Nanobody substitutions at a helical site on ComFB

The target was the late competence development protein ComFB from Oceanospirillales, or possibly one domain of it. The site was a largely helical surface where hydrophobic side chains lay among charged ones.

Target sequence: MTIEADIKNFYENLVVEELYQKNQQQLFETSELEDIACVALNHLPPRYYRHSVDMAFYLSRQELGEMRKKVEEAVEIGIKVVSEKKR

Starting nanobody (VHH): QVQLVESGGALVQPGGSLRLSCAASGFTVSDNYIRWYRQAPGKEREWVAGMLGRLDRTSYEDSVKGRFTISRDDARNTVYLQMNSLKPEDTAVYYCNVFVYTHYWGQGTQVTVSS

The two are predicted to dock like this:
Amino acid sequence: MTIEADIKNFYENLVVEELYQKNQQQLFETSELEDIACVALNHLPPRYYRHSVDMAFYLSRQELGEMRKKVEEAVEIGIKVVSEKKR
Amino acid sequence: QVQLVESGGALVQPGGSLRLSCAASGFTVSDNYIRWYRQAPGKEREWVAGMLGRLDRTSYEDSVKGRFTISRDDARNTVYLQMNSLKPEDTAVYYCNVFVYTHYWGQGTQVTVSS
């Protein structure tokens, strides 16, 4: 049996959204954003869903707010890690 | 432990200049992303400028580009915001901010631009 992957981690969506907001003035290059995203996702719990499903139907406004706060802090950790690695 | 102390706020006339200081302790400014925010009466706190650690990369909100300059003195562990061509719209309490393992804020320093 082959399962074709249509499973995504919802935190990926939130991390991308947060990165766009924090990088509006092009402070980071693409590779740095990818590194930040990896660090951020490794500090977040998994939250899988089927990609074809609108996740907003399954989350309360309070839950989404809490997830966005965790994402904001995880992205900040990623920024710190990436900044410390650079000369 | 982690502490930020802003200073240099004053009353100035339109077109004037000020330099704000953010003295940091408990972390190294050159290893961190230091940001300036401001909050005008009745408004939400808004991001103004940021300086990314050792890369000396800076970014500015569009309305302050060309007028404000963020810089640092690593020996004093201090970040500065040089504000030139000040306008009444720049009137606000100015805060500096860092994330170490949570967000830290200073007490703020009042800038007032008025005739």

Residues were numbered sequentially along each chain, without an antibody numbering scheme. All structures and effects on binding came from a model's predictions, and none was measured.

At the start, binder Y33 and L52 rested on a hydrophobic patch formed by target L27, F28 and I79. Binder R35, F99 and H103 met an acidic stretch of helix carrying target E72, E73 and E76, while binder R57 formed salt bridges with target E29 and E32. Each mutant was made from the running best, initially this starting design, and all substitutions were in the binder.

1. S59→D in CDR2 was paired with F99→N in CDR3. S59 had only grazed target Q25 and L27, whereas F99 had lain against target E73, E76 and I77. Relative to the running best, the pair made a far poorer predicted binder. No reliable binding pose emerged, plausibly because a small amide could not cover the helix as the ring had.

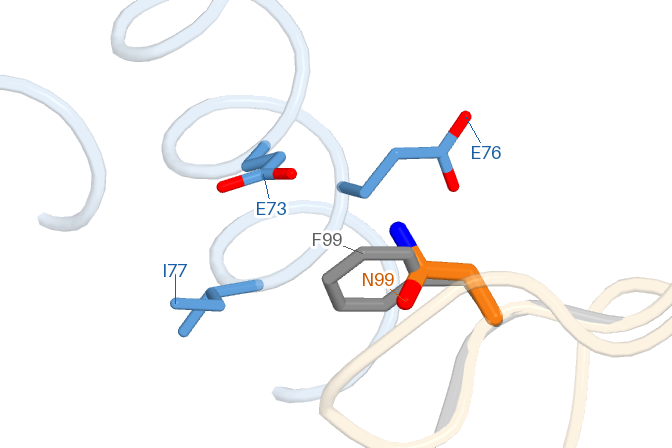
F99→N overlaid on the earlier pose near target E73, E76 and I77, with the old side chain gray, the new one orange and target residues blue. Each close-up shows one of several predicted models, with close polar atoms joined by dashes; only those that persist from model to model count as bonds in the text.

2. S59→E and F99→Y changed the same positions, one beside target L27 and the other on target E73, E76 and I77. Predicted affinity was severely compromised, and the nanobody could not be placed with confidence. The added hydroxyl may have fitted poorly against the helix, but the new negative charge was also a candidate.

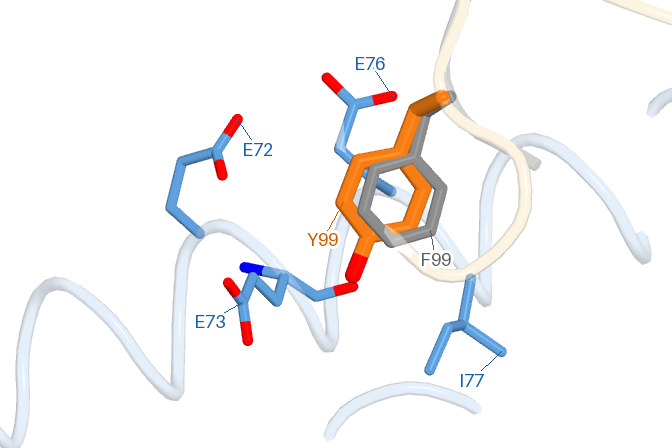
F99→Y overlaid on the earlier pose, with target E72, E73, E76 and I77.

3. L52→R and S59→Y both lay in CDR2, where L52 had contacted target L27 and F28 and S59 had brushed L27. The modelled grip loosened greatly, leaving no dependable pose. A charge and extra bulk may have been hard to accommodate at the hydrophobic patch.

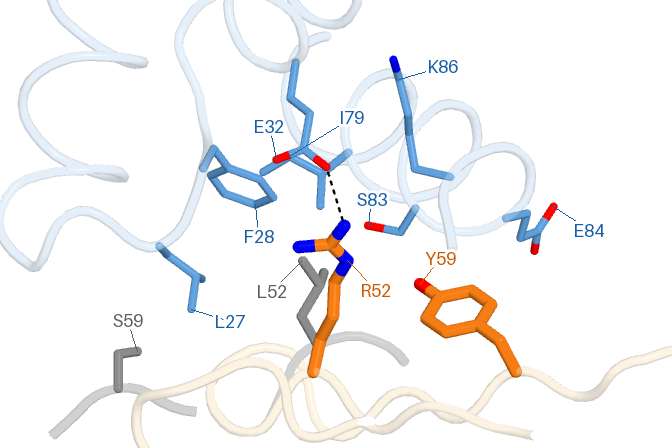
L52→R and S59→Y, with target residues including L27, F28 and I79.

4. D31→N in CDR1 came with H103→F in CDR3. D31 had scarcely reached target K80 and E84; H103 had hydrogen-bonded to target E72 and rested against E72 and E76. This mutant was predicted to outperform the running best and replaced it. F103 gave up the hydrogen bond but covered target E73 as well, while N31 made no persistent contact. The pose shifted: binder Y33 gained target Q24, binder Y37 and W47 gained target K22, W47 left target Q25, and binder L52 left target L27. The phenyl ring probably suited the glutamates' methylene groups, although neither substitution was tested alone.

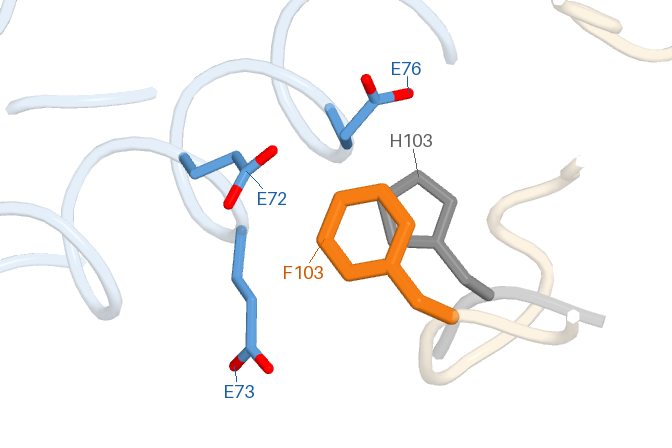
H103→F beside target E72, E73 and E76.

5. Y33→I, T58→V and V100→W altered CDR1, CDR2 and CDR3, respectively. Y33 had contacted target Q24, L27 and I79, while T58 had skimmed target L27 and V100 target K80. In predicted binding, the advantage went heavily to the running best. I33 retained only target I79, the other two positions stayed marginal, and binder L55 lost target S83. Reduced coverage of the hydrophobic patch was a likely contributor.

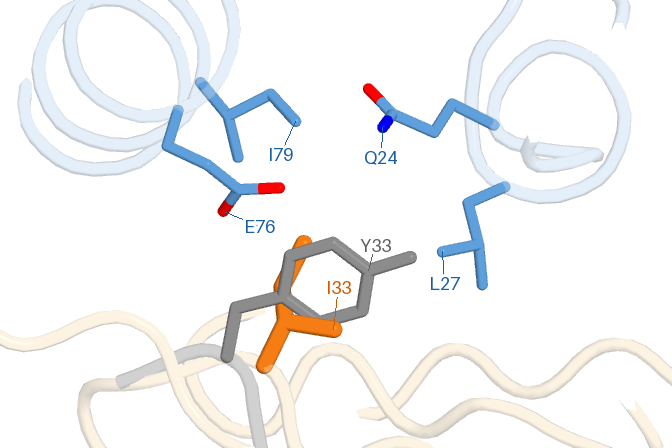
Y33→I with target Q24, L27, E76 and I79.

6. N32→Y in CDR1 accompanied F103→L. N32 had hydrogen-bonded to target K80, and F103 had spanned target E72, E73 and E76. Binding was expected to be much weaker than the running best's. Y32 hardly reached K80, L103 kept only E76, and binder Y33 lost target Q24. Both the missing hydrogen bond and the loss of a flat ring could have mattered.

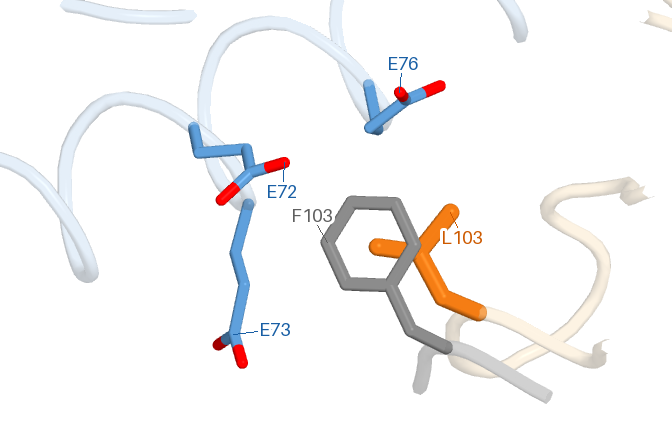
F103→L beside target E72, E73 and E76.

7. N31→D and Y33→D were combined with R54→I in CDR2. N31 had lacked a stable partner, Y33 had covered target Q24, L27 and I79, and R54 had lain along target S83, E84 and R87. These substitutions made the nanobody a much poorer predicted binder than the running best. Its position became uncertain, perhaps because burying a carboxylate at position 33 against hydrophobic residues was costly.

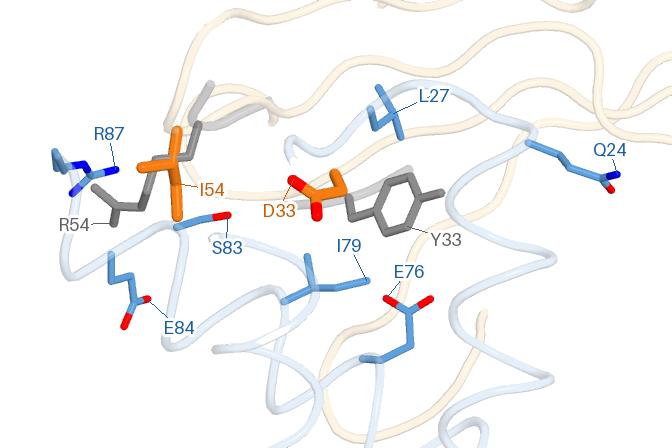
R54→I and Y33→D, with target residues including L27, I79, S83 and R87.

8. L52→M and L55→G replaced two CDR2 leucines, the first touching target F28 and the second target S83 and K86. Computed affinity fell sharply, and no trustworthy pose was found. Glycine removed a packing side chain and may have made the loop more flexible, though methionine's share remained unknown.

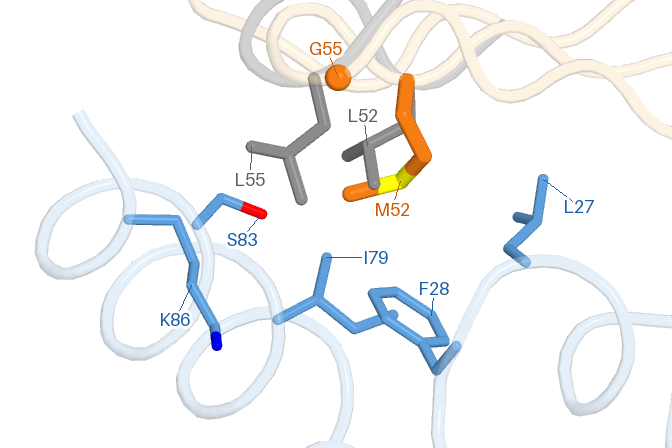
L52→M and L55→G overlaid on the earlier pose, near target F28, S83 and K86.

9. R54→G, S59→T and F99→V were made together. R54 had contacted target S83, E84 and R87, S59 target L27, and F99 target E73, E76 and I77. The predicted hold on the target slackened greatly. With no credible pose to inspect, lost side-chain surface at positions 54 and 99 was only a tentative explanation.

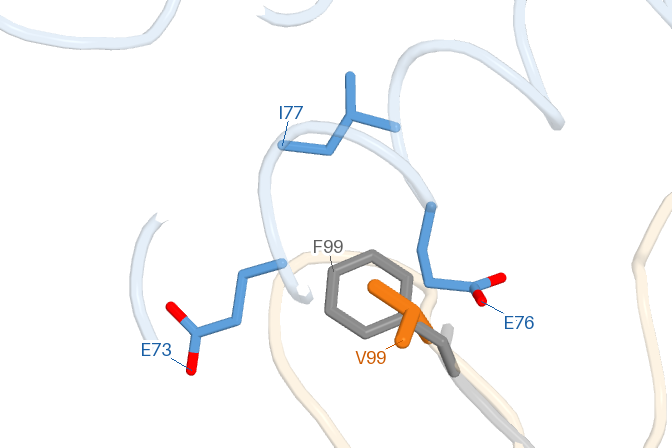
F99→V with target E73, E76 and I77.

10. R35→G in CDR1 was paired with F99→P. R35 had formed a salt bridge with target E76 and a hydrogen bond with target Q24, close to the like charge of target K22; F99 had also rested on E76 and its neighbours. The mutant underperformed the running best by a wide predicted margin and had no well-defined pose. It probably lost two supports on the acidic helix, and proline may have distorted CDR3.

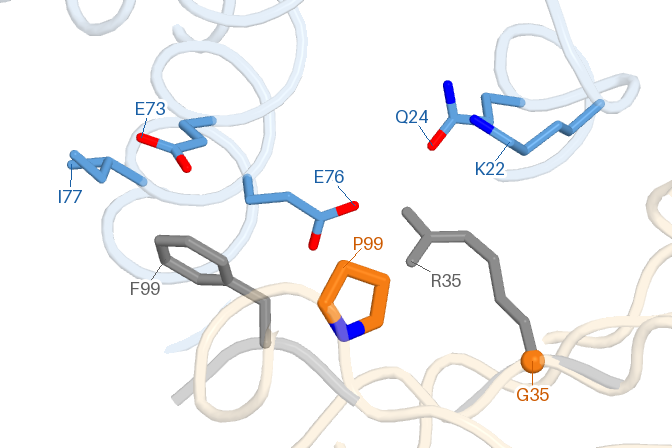
F99→P and R35→G overlaid on the earlier pose, with target K22, Q24, E73, E76 and I77.

11. Y33→W came with R57→T in CDR2. Y33 had touched target Q24, L27 and I79. R57 had lain against target L27, hydrogen-bonded to its backbone and paired with target E32. The computed comparison strongly favored the running best, and the mutant's placement was unreliable. Tryptophan may have been too large, and threonine could not replace the salt bridge.

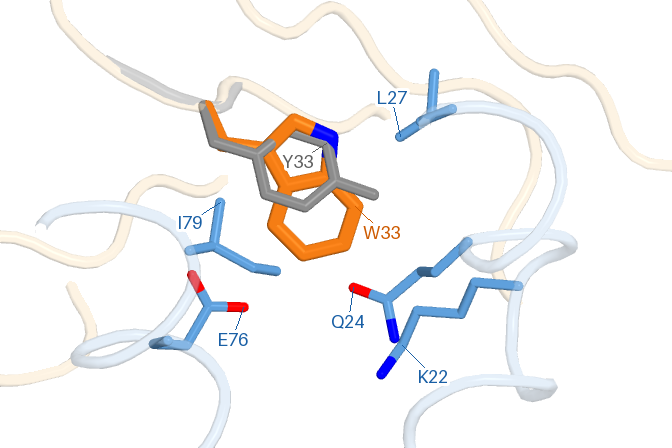
Y33→W overlaid on the earlier pose, near target Q24, L27 and I79.

12. R57→E and S59→R changed two residues that had rested on target L27, with R57 also bridging to target E32. Expected binding was far weaker than the running best's. No convincing complex emerged. The charge reversal plausibly turned attraction to E32 into repulsion, which an arginine two positions along did not appear to offset.

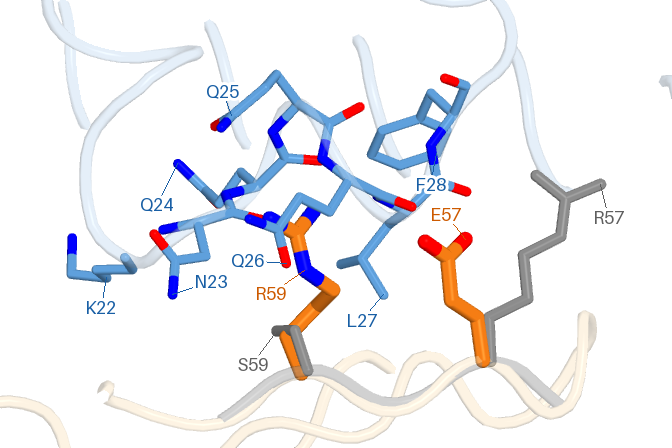
S59→R and R57→E overlaid on the earlier pose, along target K22 to F28.

13. L55→I and F99→I replaced a leucine on target S83 and K86 and the ring on target E73, E76 and I77. Relative to the running best, they gave a far poorer modelled binder, without a dependable pose. Both positions remained hydrophobic, suggesting that shape mattered at one or both.

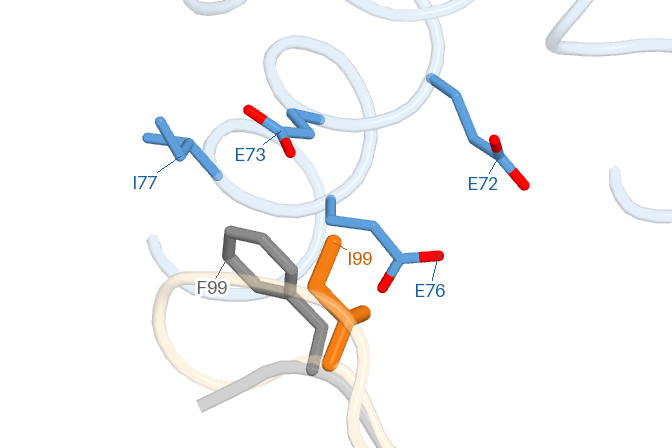
F99→I overlaid on the earlier pose, with target E72, E73, E76 and I77.

14. Y33→K, R35→S and L52→H were combined. Y33 had contacted target Q24, L27 and I79, R35 had bonded to target Q24 and E76, and L52 had touched target F28. Predicted affinity was badly compromised, and the binding geometry was unresolved. Polar groups facing the hydrophobic patch and removal of the salt bridge were both plausible causes.

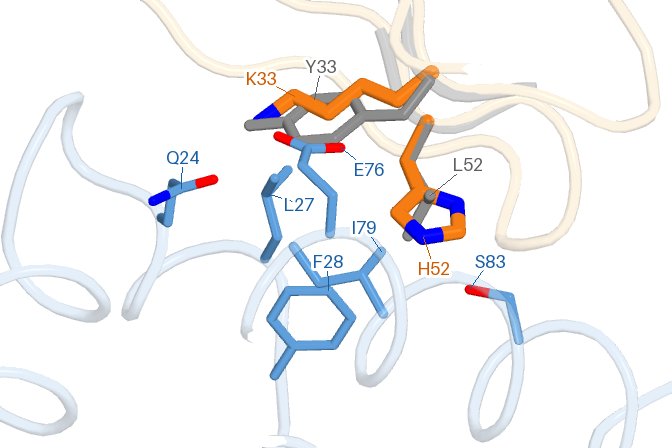
Y33→K and L52→H, with target residues including L27, F28 and I79.

15. L52→D and R54→I accompanied the reversion F103→H. L52 had met target F28, R54 target S83, E84 and R87, and F103 target E72, E73 and E76. The computed grip loosened drastically, with no pose firm enough to interpret. Histidine had been tolerated in the starting design, so suspicion fell more on CDR2, particularly the carboxylate beside F28.

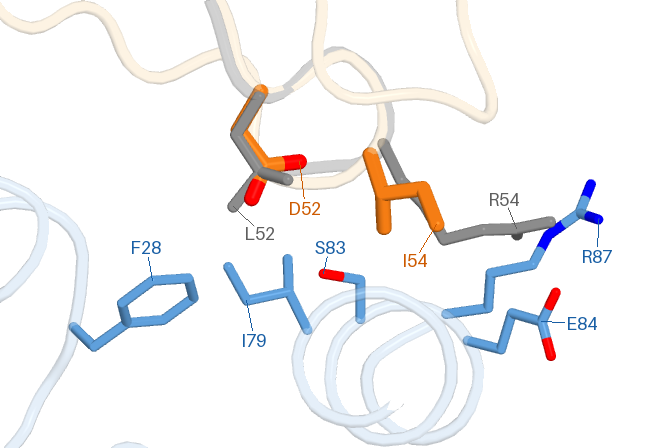
R54→I and L52→D with target F28, I79, S83, E84 and R87.

16. Y33→V and F99→Q replaced one ring on target Q24, L27 and I79 and another on target E73, E76 and I77. This mutant was predicted to fall far short of the running best. In a shifted pose, V33 touched target K22, L27 and F28, while Q99 hydrogen-bonded to target E18 and, through its own backbone, to K22. Binder R35 traded its E76 salt bridge for hydrogen bonds to target Q25 and the backbones of target Q21 and K22, and binder Y37 and W47 lost K22. The new polar contacts apparently could not replace the hold on the acidic helix.

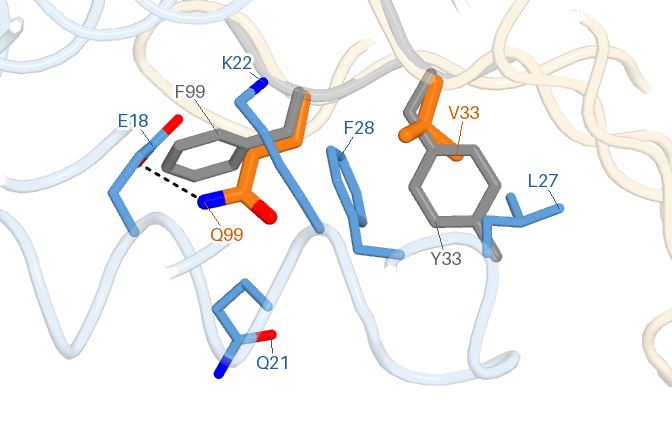
F99→Q and Y33→V, with the old binder overlaid on the new pose, near target E18, Q21, K22, L27 and F28.

17. N31→D and R54→I were joined by Y101→D in CDR3. Neither N31 nor Y101 had made a lasting contact, while R54 had lain along target S83, E84 and the like-charged R87. The predicted advantage went to the mutant, which became the running best. D31 formed a salt bridge with R87, I54 kept the arginine's packing partners, and D101 found no steady partner. The backbone of binder V100 gained a hydrogen bond to target K80, and binder Y33 lost target Q24. Replacing repulsion with attraction at R87 was a likely reason, although D101 may have contributed. The same substitutions at 31 and 54 had appeared in mutant 7, which cast further suspicion on Y33→D there.

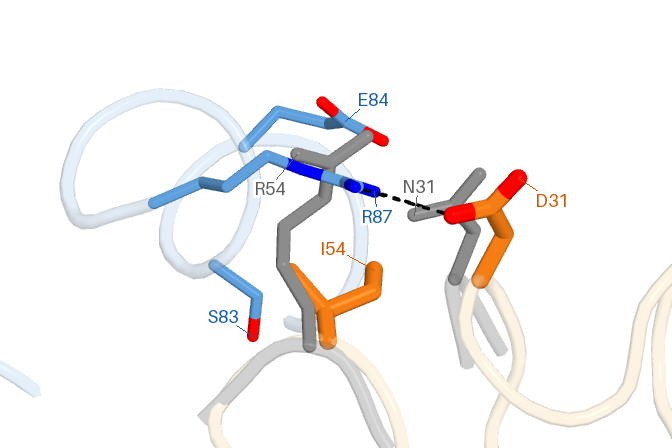
R54→I and N31→D beside target S83, E84 and R87.

18. Y33→F was paired with G53→A in CDR2. Y33 had rested on target L27 and I79, and G53 had made no consistent contact. Binding was expected to be stronger than the running best's, and both substitutions were carried forward. F33 kept the same partners and A53 gained none, so the contacts did not explain the result. Shedding a hydroxyl beside the hydrophobic patch or stiffening the loop might have helped.

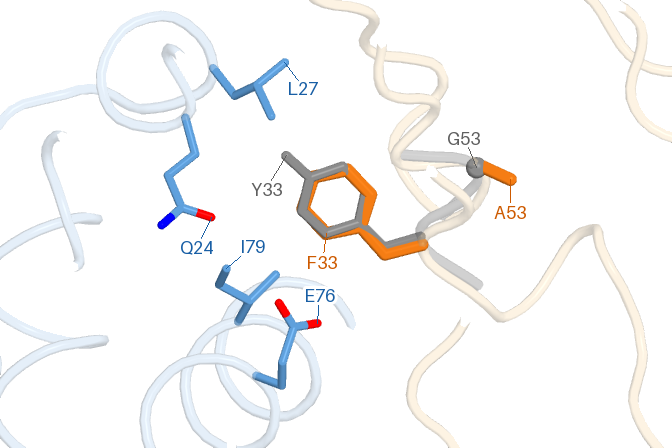
Y33→F and G53→A with target Q24, L27, E76 and I79.

19. R57→L and F99→H changed the arginine engaging target L27 and E32 and the ring covering target E73, E76 and I77. The pair made a much poorer predicted binder than the running best, with no reliable placement. Leucine could not supply arginine's polar bonds, and histidine was smaller and more polar than phenylalanine, so either could have been responsible.

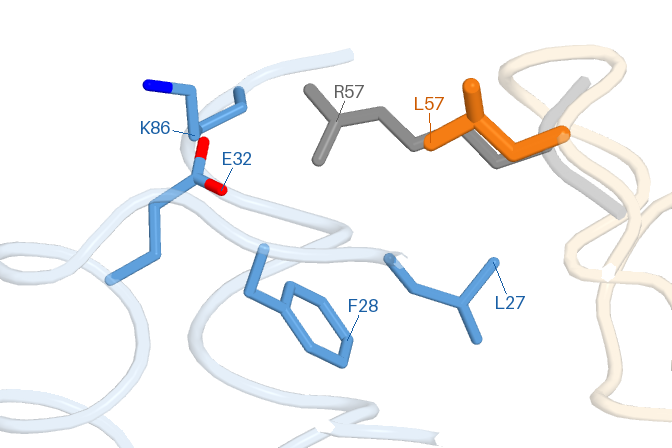
R57→L overlaid on the earlier pose, with target L27, F28, E32 and K86.

The overall best was mutant 18, which had a confidently modelled interface and far better predicted binding than the start. It carried Y33→F, G53→A, R54→I, Y101→D and H103→F, with position 31 back at its original aspartate.

Final nanobody: QVQLVESGGALVQPGGSLRLSCAASGFTVSDNFIRWYRQAPGKEREWVAGMLAILDRTSYEDSVKGRFTISRDDARNTVYLQMNSLKPEDTAVYYCNVFVDTFYWGQGTQVTVSS

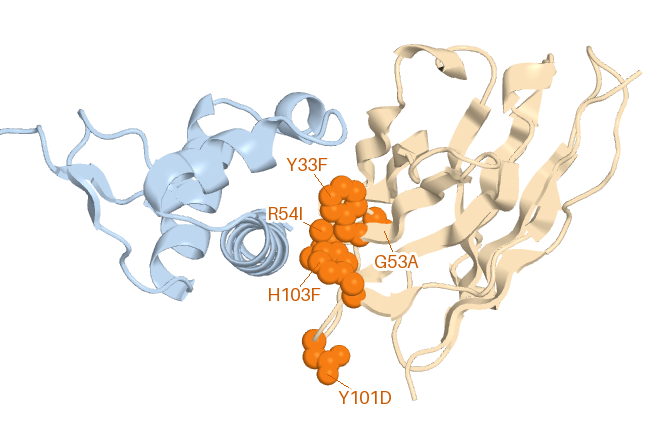
The final complex, with the target pale blue, the binder pale orange and side chains that differ from the start as orange spheres.

The predictions favored phenylalanine at binder positions 99 and 103 along the acidic helix, supported by binder R35 pairing with target E76. At the hydrophobic patch they favored binder F33 on target L27 and I79, binder L52 on target F28, and a small serine at 59. Binder I54 and L55 supplied uncharged packing against target S83, E84, K86 and R87. Polar contacts completed the interface: binder D31 with target R87, binder N32 with target K80, and binder R57 with target E32 and the L27 backbone.

The predictions disfavored mutants that put charge at binder position 33 or 52, used an aliphatic residue at 33 or 103, removed R35 or R57, or replaced F99, even with another ring. Because substitutions always came in groups, these preferences remained inferences about individual positions. Together they pointed to phenyl rings and branched hydrophobic side chains for packing, with interface charges placed where the target offered an opposite charge.